# A nanobody interface on a RelE/ParE family toxin

The surface covered by the nanobody consisted mostly of loops, rich in aromatic residues and prolines, and took in both ends of the target chain. The target was a type II toxin-antitoxin system RelE/ParE family toxin from Lactobacillaceae. All structures and changes in binding described here were predicted by computation, not measured.

Target sequence: MIVQDIKKRRNAWRISKRAKNTELVSKLGLPQSEILKIVFDKLSWQDYSSGPEIDDHRPPRPGSIWKFGLIIGPYNCYLKFQDKPSGTVLWISIHPAERPMNLPYR

Starting nanobody: EVQLVESGGGLVQPGGSLTLSCAASGFTFSDYLMAWYRQAPGKKRELVAGIVLDVILDYMDSVKGRFTISRDNAKNSVYLQMNSLRAEDTAVYYCAARDPKSPSGYYWGQGTLVTVSS

The two are predicted to dock like this:
Amino acid sequence: MIVQDIKKRRNAWRISKRAKNTELVSKLGLPQSEILKIVFDKLSWQDYSSGPEIDDHRPPRPGSIWKFGLIIGPYNCYLKFQDKPSGTVLWISIHPAERPMNLPYR
Amino acid sequence: EVQLVESGGGLVQPGGSLTLSCAASGFTFSDYLMAWYRQAPGKKRELVAGIVLDVILDYMDSVKGRFTISRDNAKNSVYLQMNSLRAEDTAVYYCAARDPKSPSGYYWGQGTLVTVSS
Repeated sequence: MIVQDIKKRRNAWRISKRAKNTELVSKLGLPQSEILKIVFDKLSWQDYSSGPEIDDHRPPRPGSIWKFGLIIGPYNCYLKFQDKPSGTVLWISIHPAERPMNLPYR
Repeated sequence: EVQLVESGGGLVQPGGSLTLSCAASGFTFSDYLMAWYRQAPGKKRELVAGIVLDVILDYMDSVKGRFTISRDNAKNSVYLQMNSLRAEDTAVYYCAARDPKSPSGYYWGQGTLVTVSS
């Protein structure tokens, strides 16, 4: 159970240092560590959008890609992580979504 | 035309077991998100378990460790094995299918009644 499994590995959560991932820090006035805590507290498997998928790099990097949609403050957010074989959970995206997300279980 | 037909419901005593089956037709089964929902009288329909491809997403908290979702793509079927049944599991159980490529492609079976009573 992917959400349960990644939450057990909270100490292995890493976030990509992309400019888009600073957007919630600015909009909410919260440090990234607090945003990750909100994700840990609120994320449910019912927030699932898509995955598991193969990484779209060439060649594809190891680990399944998972996408979720979550409301953080007033923002509908796009969440994307790679579940690495090492056990690292790499958050590639945690930022406001540009379009409504498809959440098949919501 | 997409069809989902549930079977395996019935009357069972507390602590008993049932296996629900959902036979699917009219779509490429292996590509669809599959789920079981249930609805008790006077209550909202609630998501019980979900499966994507051959990966179990999760279960609702009250059924974890007792229920198992599974999928047989050769038989175009999804199953719910229900063990250690309790009175609160009494509900109509629905199979659901969702096209991952279409927000509006959401399909329901007719439901199968599970009654857990002494």

Residues are numbered sequentially along each chain, without an antibody scheme. Initially, the binder's CDR2 residue L57 lay against target W45, Y48, W66 and Y105, while framework residue L47 met W45 and Y105. L33 of CDR1 bridged target Y48 and P104, and R98 of CDR3 engaged target N102 and P104. Each design was made from, and compared with, the best so far, called the parent sequence. Mutated positions always belong to the binder.

## CDR2 at the target's N-terminus

The first design combined L to I at position 53 with Y to N at position 59. L53 had grazed target P52, and Y59 had rested on target M1. The modelled interaction got weaker, and the parent sequence was kept. No reliable binding geometry emerged, although a small polar asparagine would plausibly cover methionine less well than an aromatic ring.

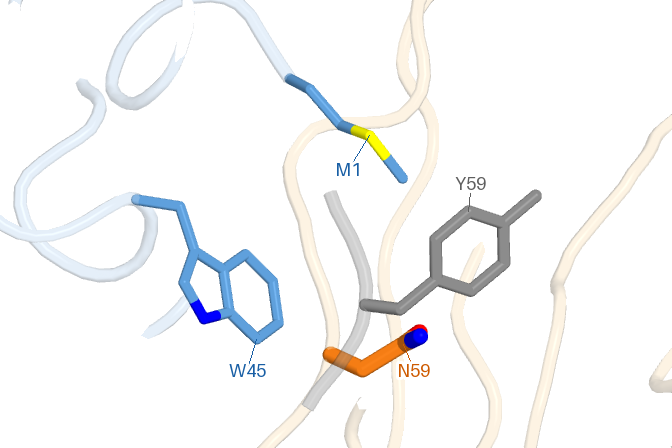
Y to N at position 59 near target M1 and W45, with the old side chain gray, the new one orange and target residues blue. In every panel, a dashed line is a polar contact in that particular model; the text counts only contacts that most of the models share.

D to G at position 58 removed a side chain that lay against target M1 and W45. This was predicted to boost binding greatly, and the design became the parent sequence. Glycine only brushed those residues. Binder L33 gained contact with target Y105, while binder V55 left target P52 and R98 lost its hydrogen bond to the target P104 backbone. The benefit may have come from taking a charged group out of a cramped, nonpolar setting.

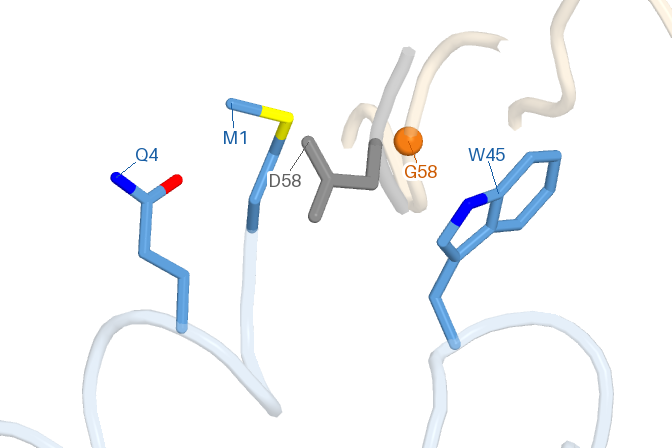
D to G at position 58, with target M1, Q4 and W45.

I to F at position 56 altered another residue resting on target M1. The result was a far poorer predicted binder that could not be placed with confidence. The rigid ring may have fitted badly in a space suited to isoleucine.

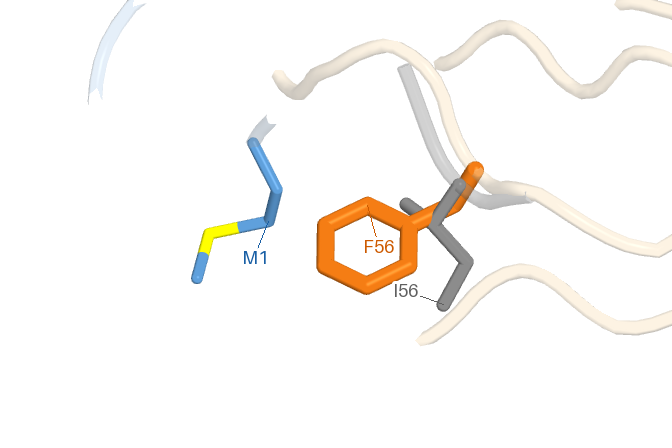
I to F at position 56, beside target M1.

## The aromatic cluster and neighbouring CDR3

One design joined L to F at position 57, Y to H at position 59 and D to E at position 99. L57 had contacted the target's aromatic cluster (W45, Y48, W66 and Y105), Y59 had met target M1, and D99 had no steady partner. It was far inferior by the score. With the complex uncertain, no single cause could be identified.

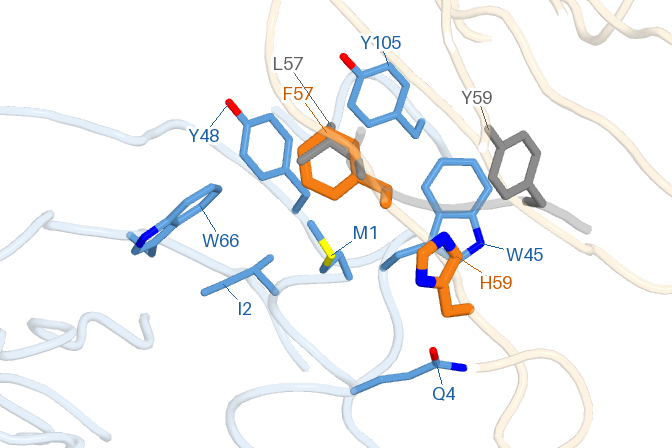
L to F at position 57 and Y to H at position 59, with target M1, W45, Y48, W66 and Y105.

L to F at position 57, within the cluster, was then paired with D to Q at position 99, which lacked stable target contact. The modelled interaction became much weaker, again without a dependable structure. The shared phenylalanine suggested crowding among the target's rings, but both designs had also replaced D99.

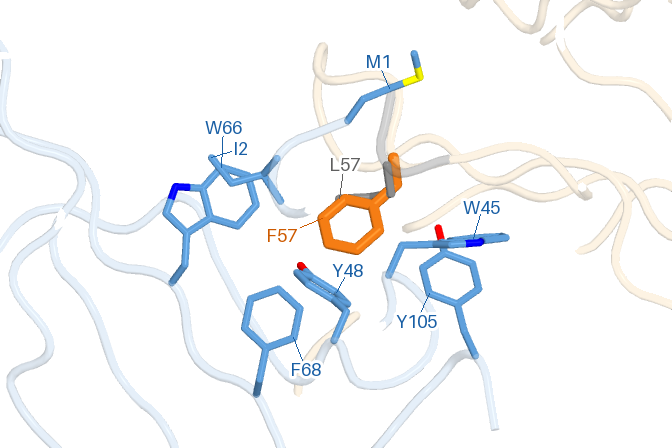
L to F at position 57, among target W45, Y48, W66, F68 and Y105.

P to L at position 103 replaced a CDR3 proline that skimmed target N102. Predicted binding was essentially unchanged, and the mutation was not kept. Leucine sat more closely against that asparagine, the binder P100 backbone hydrogen-bonded to it, and binder V55 regained target P52. These added contacts brought no evident advantage.

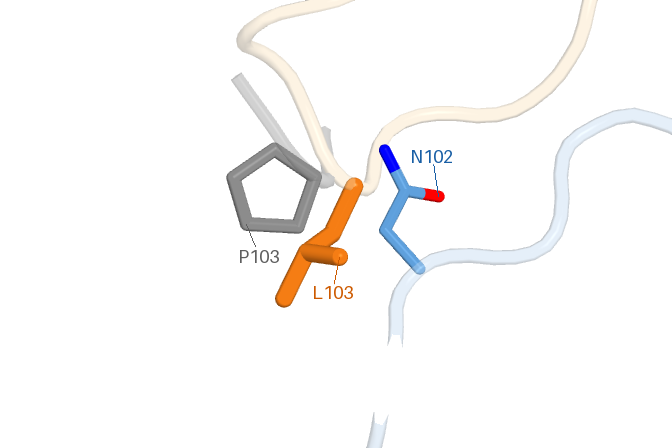
P to L at position 103, beside target N102.

L to M at position 33 came with L to Y at position 57. L33 had touched target Y48, P104 and Y105, and L57 the whole cluster. The pair was expected to hurt binding severely and gave no trustworthy placement. A ring at position 57 may again have been too bulky, though the methionine could have contributed.

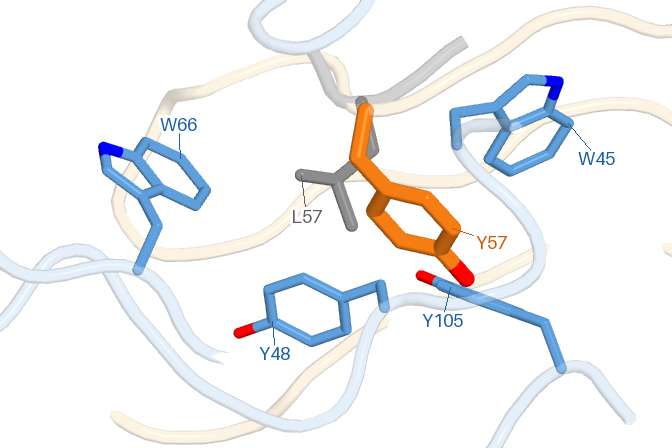
L to Y at position 57, laid onto the parent's pose, with target W45, Y48, W66 and Y105.

Next came I to L at position 56, L to I at position 57 and Y to F at position 59. I56 and Y59 had lain on target M1, and L57 in the cluster. Predicted binding diminished sharply. Positions 56 and 57 kept their partners, F59 exchanged its M1 contact for a backbone hydrogen bond to target W45, and binder K64 and V55 reached target M1 and P52, respectively. These contacts did not readily explain so large a decline, hinting that exact side-chain shape mattered.

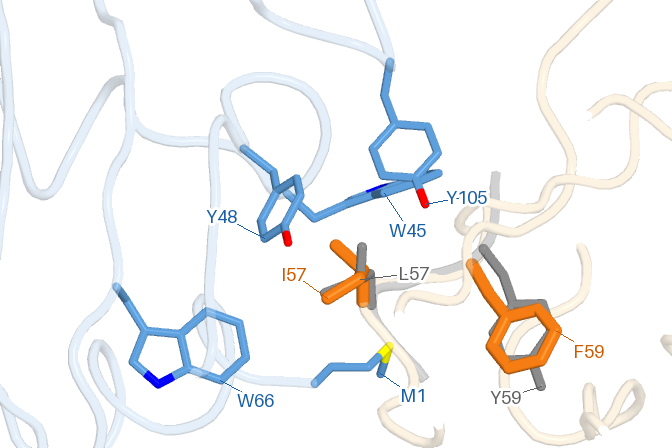
L to I at position 57 and Y to F at position 59, with target M1, W45, Y48, W66 and Y105.

L to V at position 57, in the cluster, was combined with Y to F at position 106, where tyrosine had contacted target P104 and hydrogen-bonded to its backbone. This design was inferior by the score. Valine no longer reached target W66, and phenylalanine met target P104 and Y105 without the hydrogen bond. Either the shorter side chain or the missing hydroxyl could have been responsible.

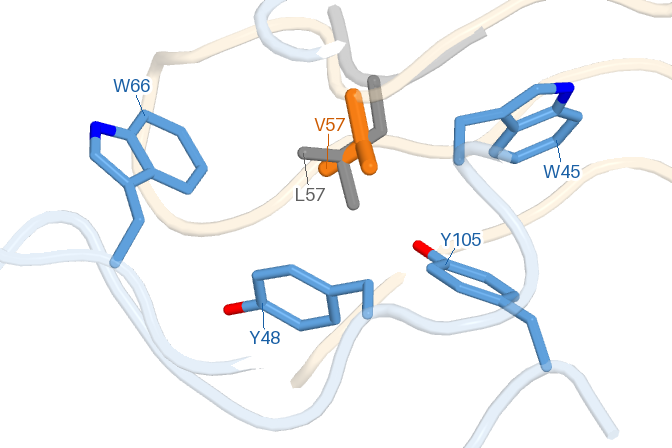
L to V at position 57, with target W45, Y48, W66 and Y105.

## CDR2 from target P52 to W45

V to W at position 52 enlarged a residue that lightly touched target Y48, G51 and P52. The modelled interaction weakened. Tryptophan made the same faint contacts, while binder L53 lost target P52, binder V55 gained it, and the binder P100 backbone bonded to target N102. The indole may have disturbed its neighbours without adding useful packing.

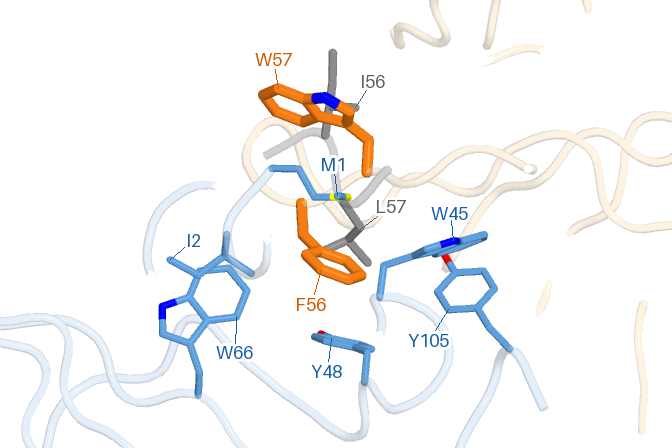
I to F at position 56 and L to W at position 57, with target M1, W45, Y48, W66 and Y105.

Immediately before that design, and from the same parent sequence, I to F at position 56, L to W at position 57 and R to L at position 98 had been tried together. The old residues had contacted target M1, the cluster, and N102 and P104, respectively. That design was a far poorer predicted binder with no credible pose, consistent with the result for F56 alone. Neither design was kept.

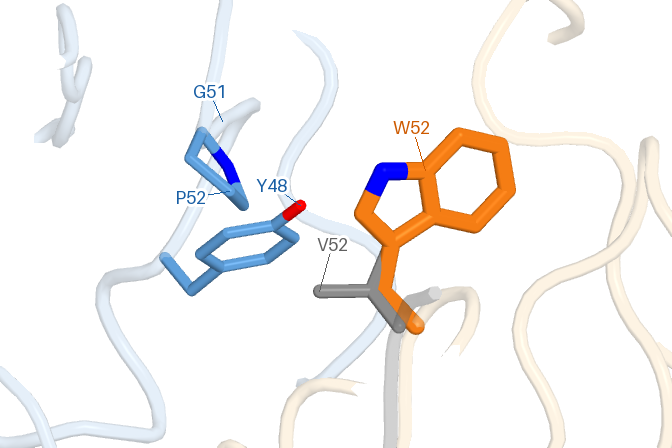
V to W at position 52, with target Y48, G51 and P52.

L to R at position 53 accompanied D to S at position 99. L53 had leaned on target P52, whereas D99 had no regular contact. The pair was expected to help binding and entered the parent sequence. Arginine retained the P52 contact and added a hydrogen bond to its backbone, while serine grazed target N102. Arginine's long stem and polar tip offered a plausible explanation, but neither mutation was tested alone.

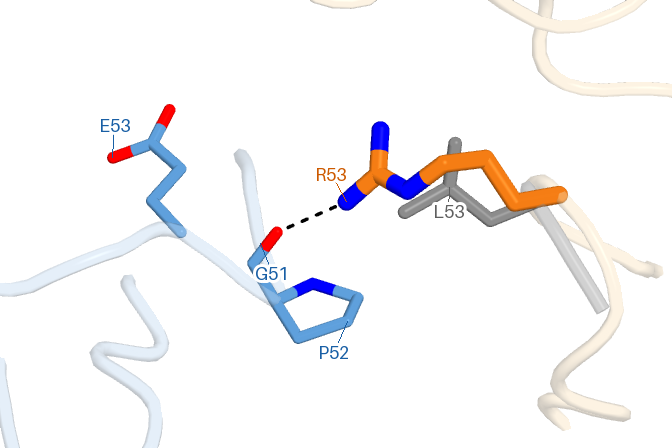
L to R at position 53, with target G51, P52 and E53.

Another design carried L to H at position 33, R to H at position 53 and Y to L at position 59. On the target, L33 had contacted Y48, P104 and Y105, R53 had bonded to P52, and Y59 had met M1 and W45. It was a poorer predicted binder. Both histidines made only glancing contacts, and the hydrogen bonds from positions 53 and 59 disappeared. These losses probably outweighed new packing by binder A35 and V52.

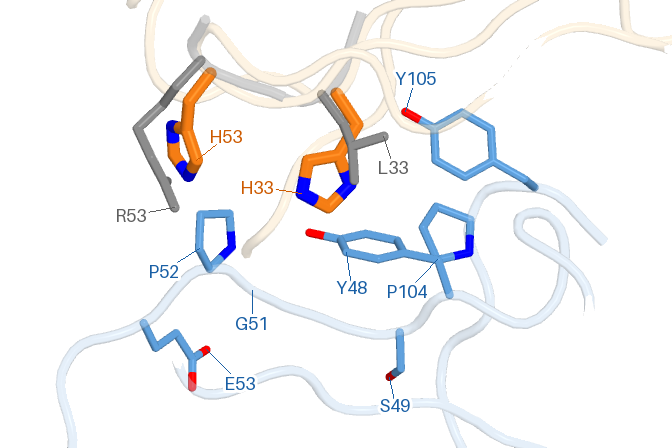
L to H at position 33 and R to H at position 53, with target Y48, P52, P104 and Y105.

I to Y at position 51 and G to V at position 58 changed residues in light contact with the target, the former at Y105 and the latter at M1 and W45. Predicted binding fell steeply, and no convincing complex formed. Valine may have crowded the space freed by glycine, although tyrosine also added bulk.

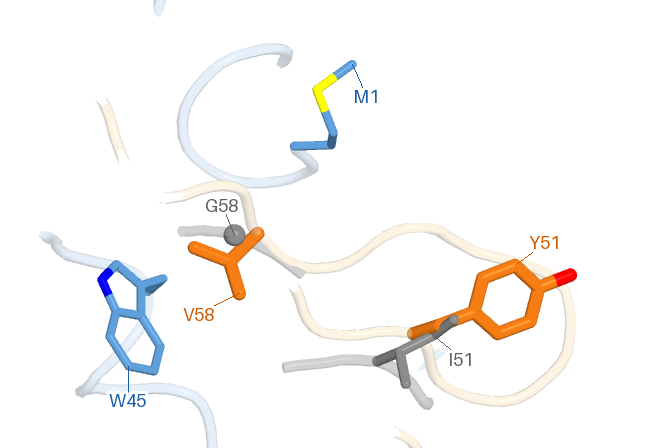
G to V at position 58 and I to Y at position 51, with target M1 and W45.

R to G at position 53 removed the side chain bonded to target P52, while G to D at position 58 restored aspartate beside target M1 and W45. The design was far inferior by the score. G53 had no steady contact, and D58 pressed on M1 and W45 and hydrogen-bonded to target Q4. Binder L47 and I56 lost target Q46 and M1, respectively. The decline fitted the earlier preference for glycine at position 58, possibly compounded by losing arginine.

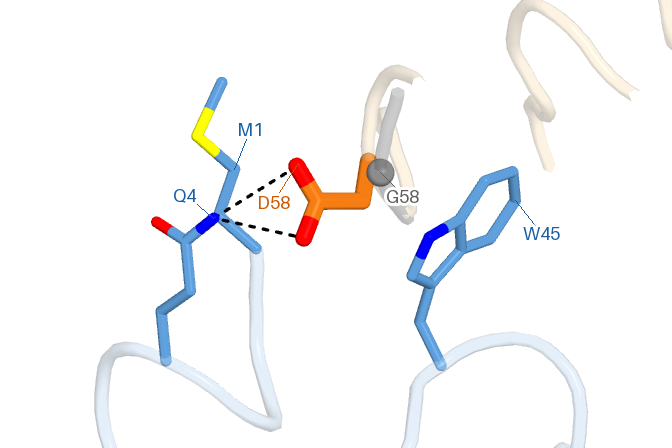
G to D at position 58, with target M1, Q4 and W45.

## CDR1 and CDR3 at the target's C-terminal loop

P to N at position 100 replaced a proline that skimmed target S49, S50 and N102. The modelled interaction stayed about the same, as did the parent sequence. Asparagine brushed those residues and target Y48, apparently without finding a hydrogen-bond partner.

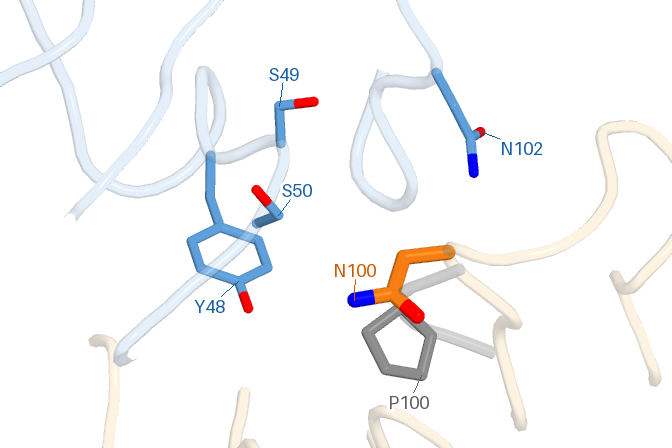
P to N at position 100, with target Y48, S49, S50 and N102.

I to L at position 56, R to K at position 98 and P to L at position 103 followed together. On the target, I56 had contacted M1, R98 had bonded to the P104 backbone, and P103 had grazed N102. The combination was predicted to diminish binding greatly. Lysine stayed against P104 without the hydrogen bond, and binder L47 lost target Q46. Since L103 had been neutral earlier, positions 56 and 98 were the likelier causes.

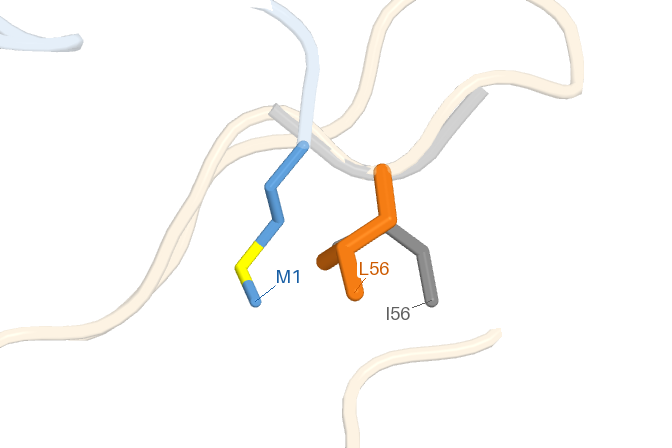
I to L at position 56, beside target M1.

L to P at position 33 was joined by P to N at position 100 and S to N at position 102. L33 had covered target Y48, P104 and Y105, while the other two made only light contacts, both including target N102. This better predicted binder became the parent sequence. P33 kept P104 and Y105, the backbones of binder M34 and I51 bonded to target Y105, and binder A35 packed against it. N100 hydrogen-bonded to the target S49 backbone and, through its own backbone, to target N102. It also met target P104, which binder Y106 had left. Because N100 alone had been neutral, the accompanying mutations may have reseated the loops.

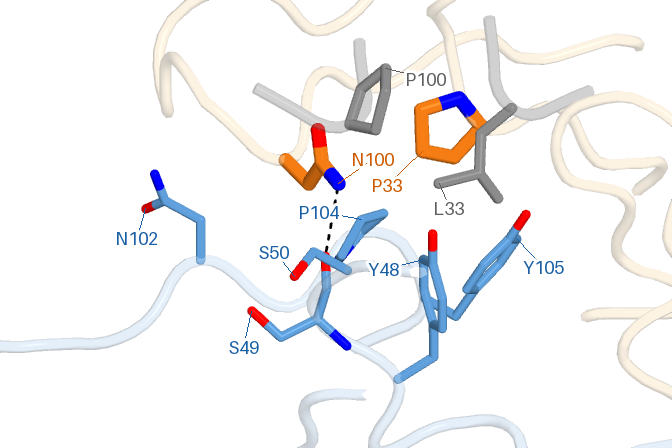
P to N at position 100 and L to P at position 33, with target Y48, S49, N102, P104 and Y105.

P to D at position 33, R to L at position 98 and N to S at position 100 altered residues lying on target P104. R98 and N100 had also bonded to the backbones of target R106 and S49. The modelled interaction got weaker. Both bonds vanished, D33 merely brushed target Y48 and Y105, and binder V52 replaced L57 against target W66. Lost hydrogen bonds and a charge near aromatic rings were both plausible causes.

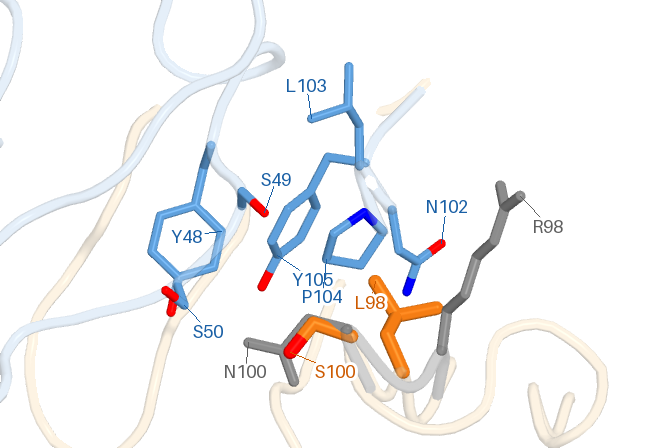
N to S at position 100 and R to L at position 98, with target S49, N102, P104 and Y105.

## What the target surface favored

The best design overall carried P33, R53, G58, S99, N100 and N102. It was a far better predicted binder than the starting nanobody, with a confidently modelled interface.

Final sequence: EVQLVESGGGLVQPGGSLTLSCAASGFTFSDYPMAWYRQAPGKKRELVAGIVRDVILGYMDSVKGRFTISRDNAKNSVYLQMNSLRAEDTAVYYCAARSNKNPSGYYWGQGTLVTVSS

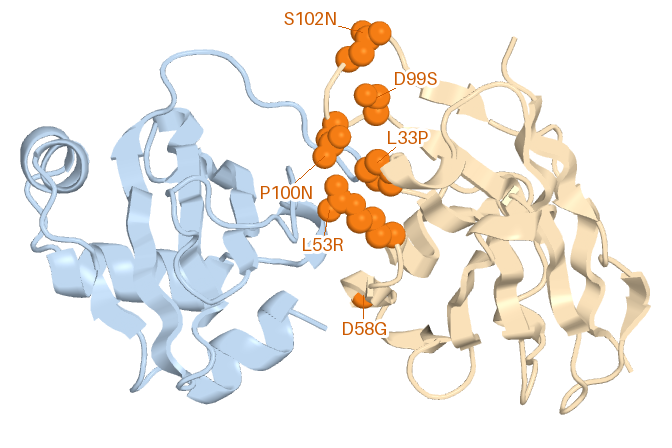
The final complex, with the target pale blue, the binder pale orange and side chains differing from the start as orange spheres.

The predictions favored a nonpolar centre, with binder L57 in the aromatic cluster, L47 beside it, and I56 and Y59 on target M1. Every design replacing L57 or Y59 fared worse, although each carried other mutations. Glycine at position 58 gave the clearest individual gain.

Around this centre, the predictions favored side chains able to hydrogen-bond to the target backbone, namely binder R53, R98 and N100, together with a compact P33 against target P104 and Y105. Support for these came from combined mutations. The predictions argued against large rings at positions 52 and 56, aspartate at 58 and, less directly, aromatic or beta-branched residues at 57 and polar residues at 33.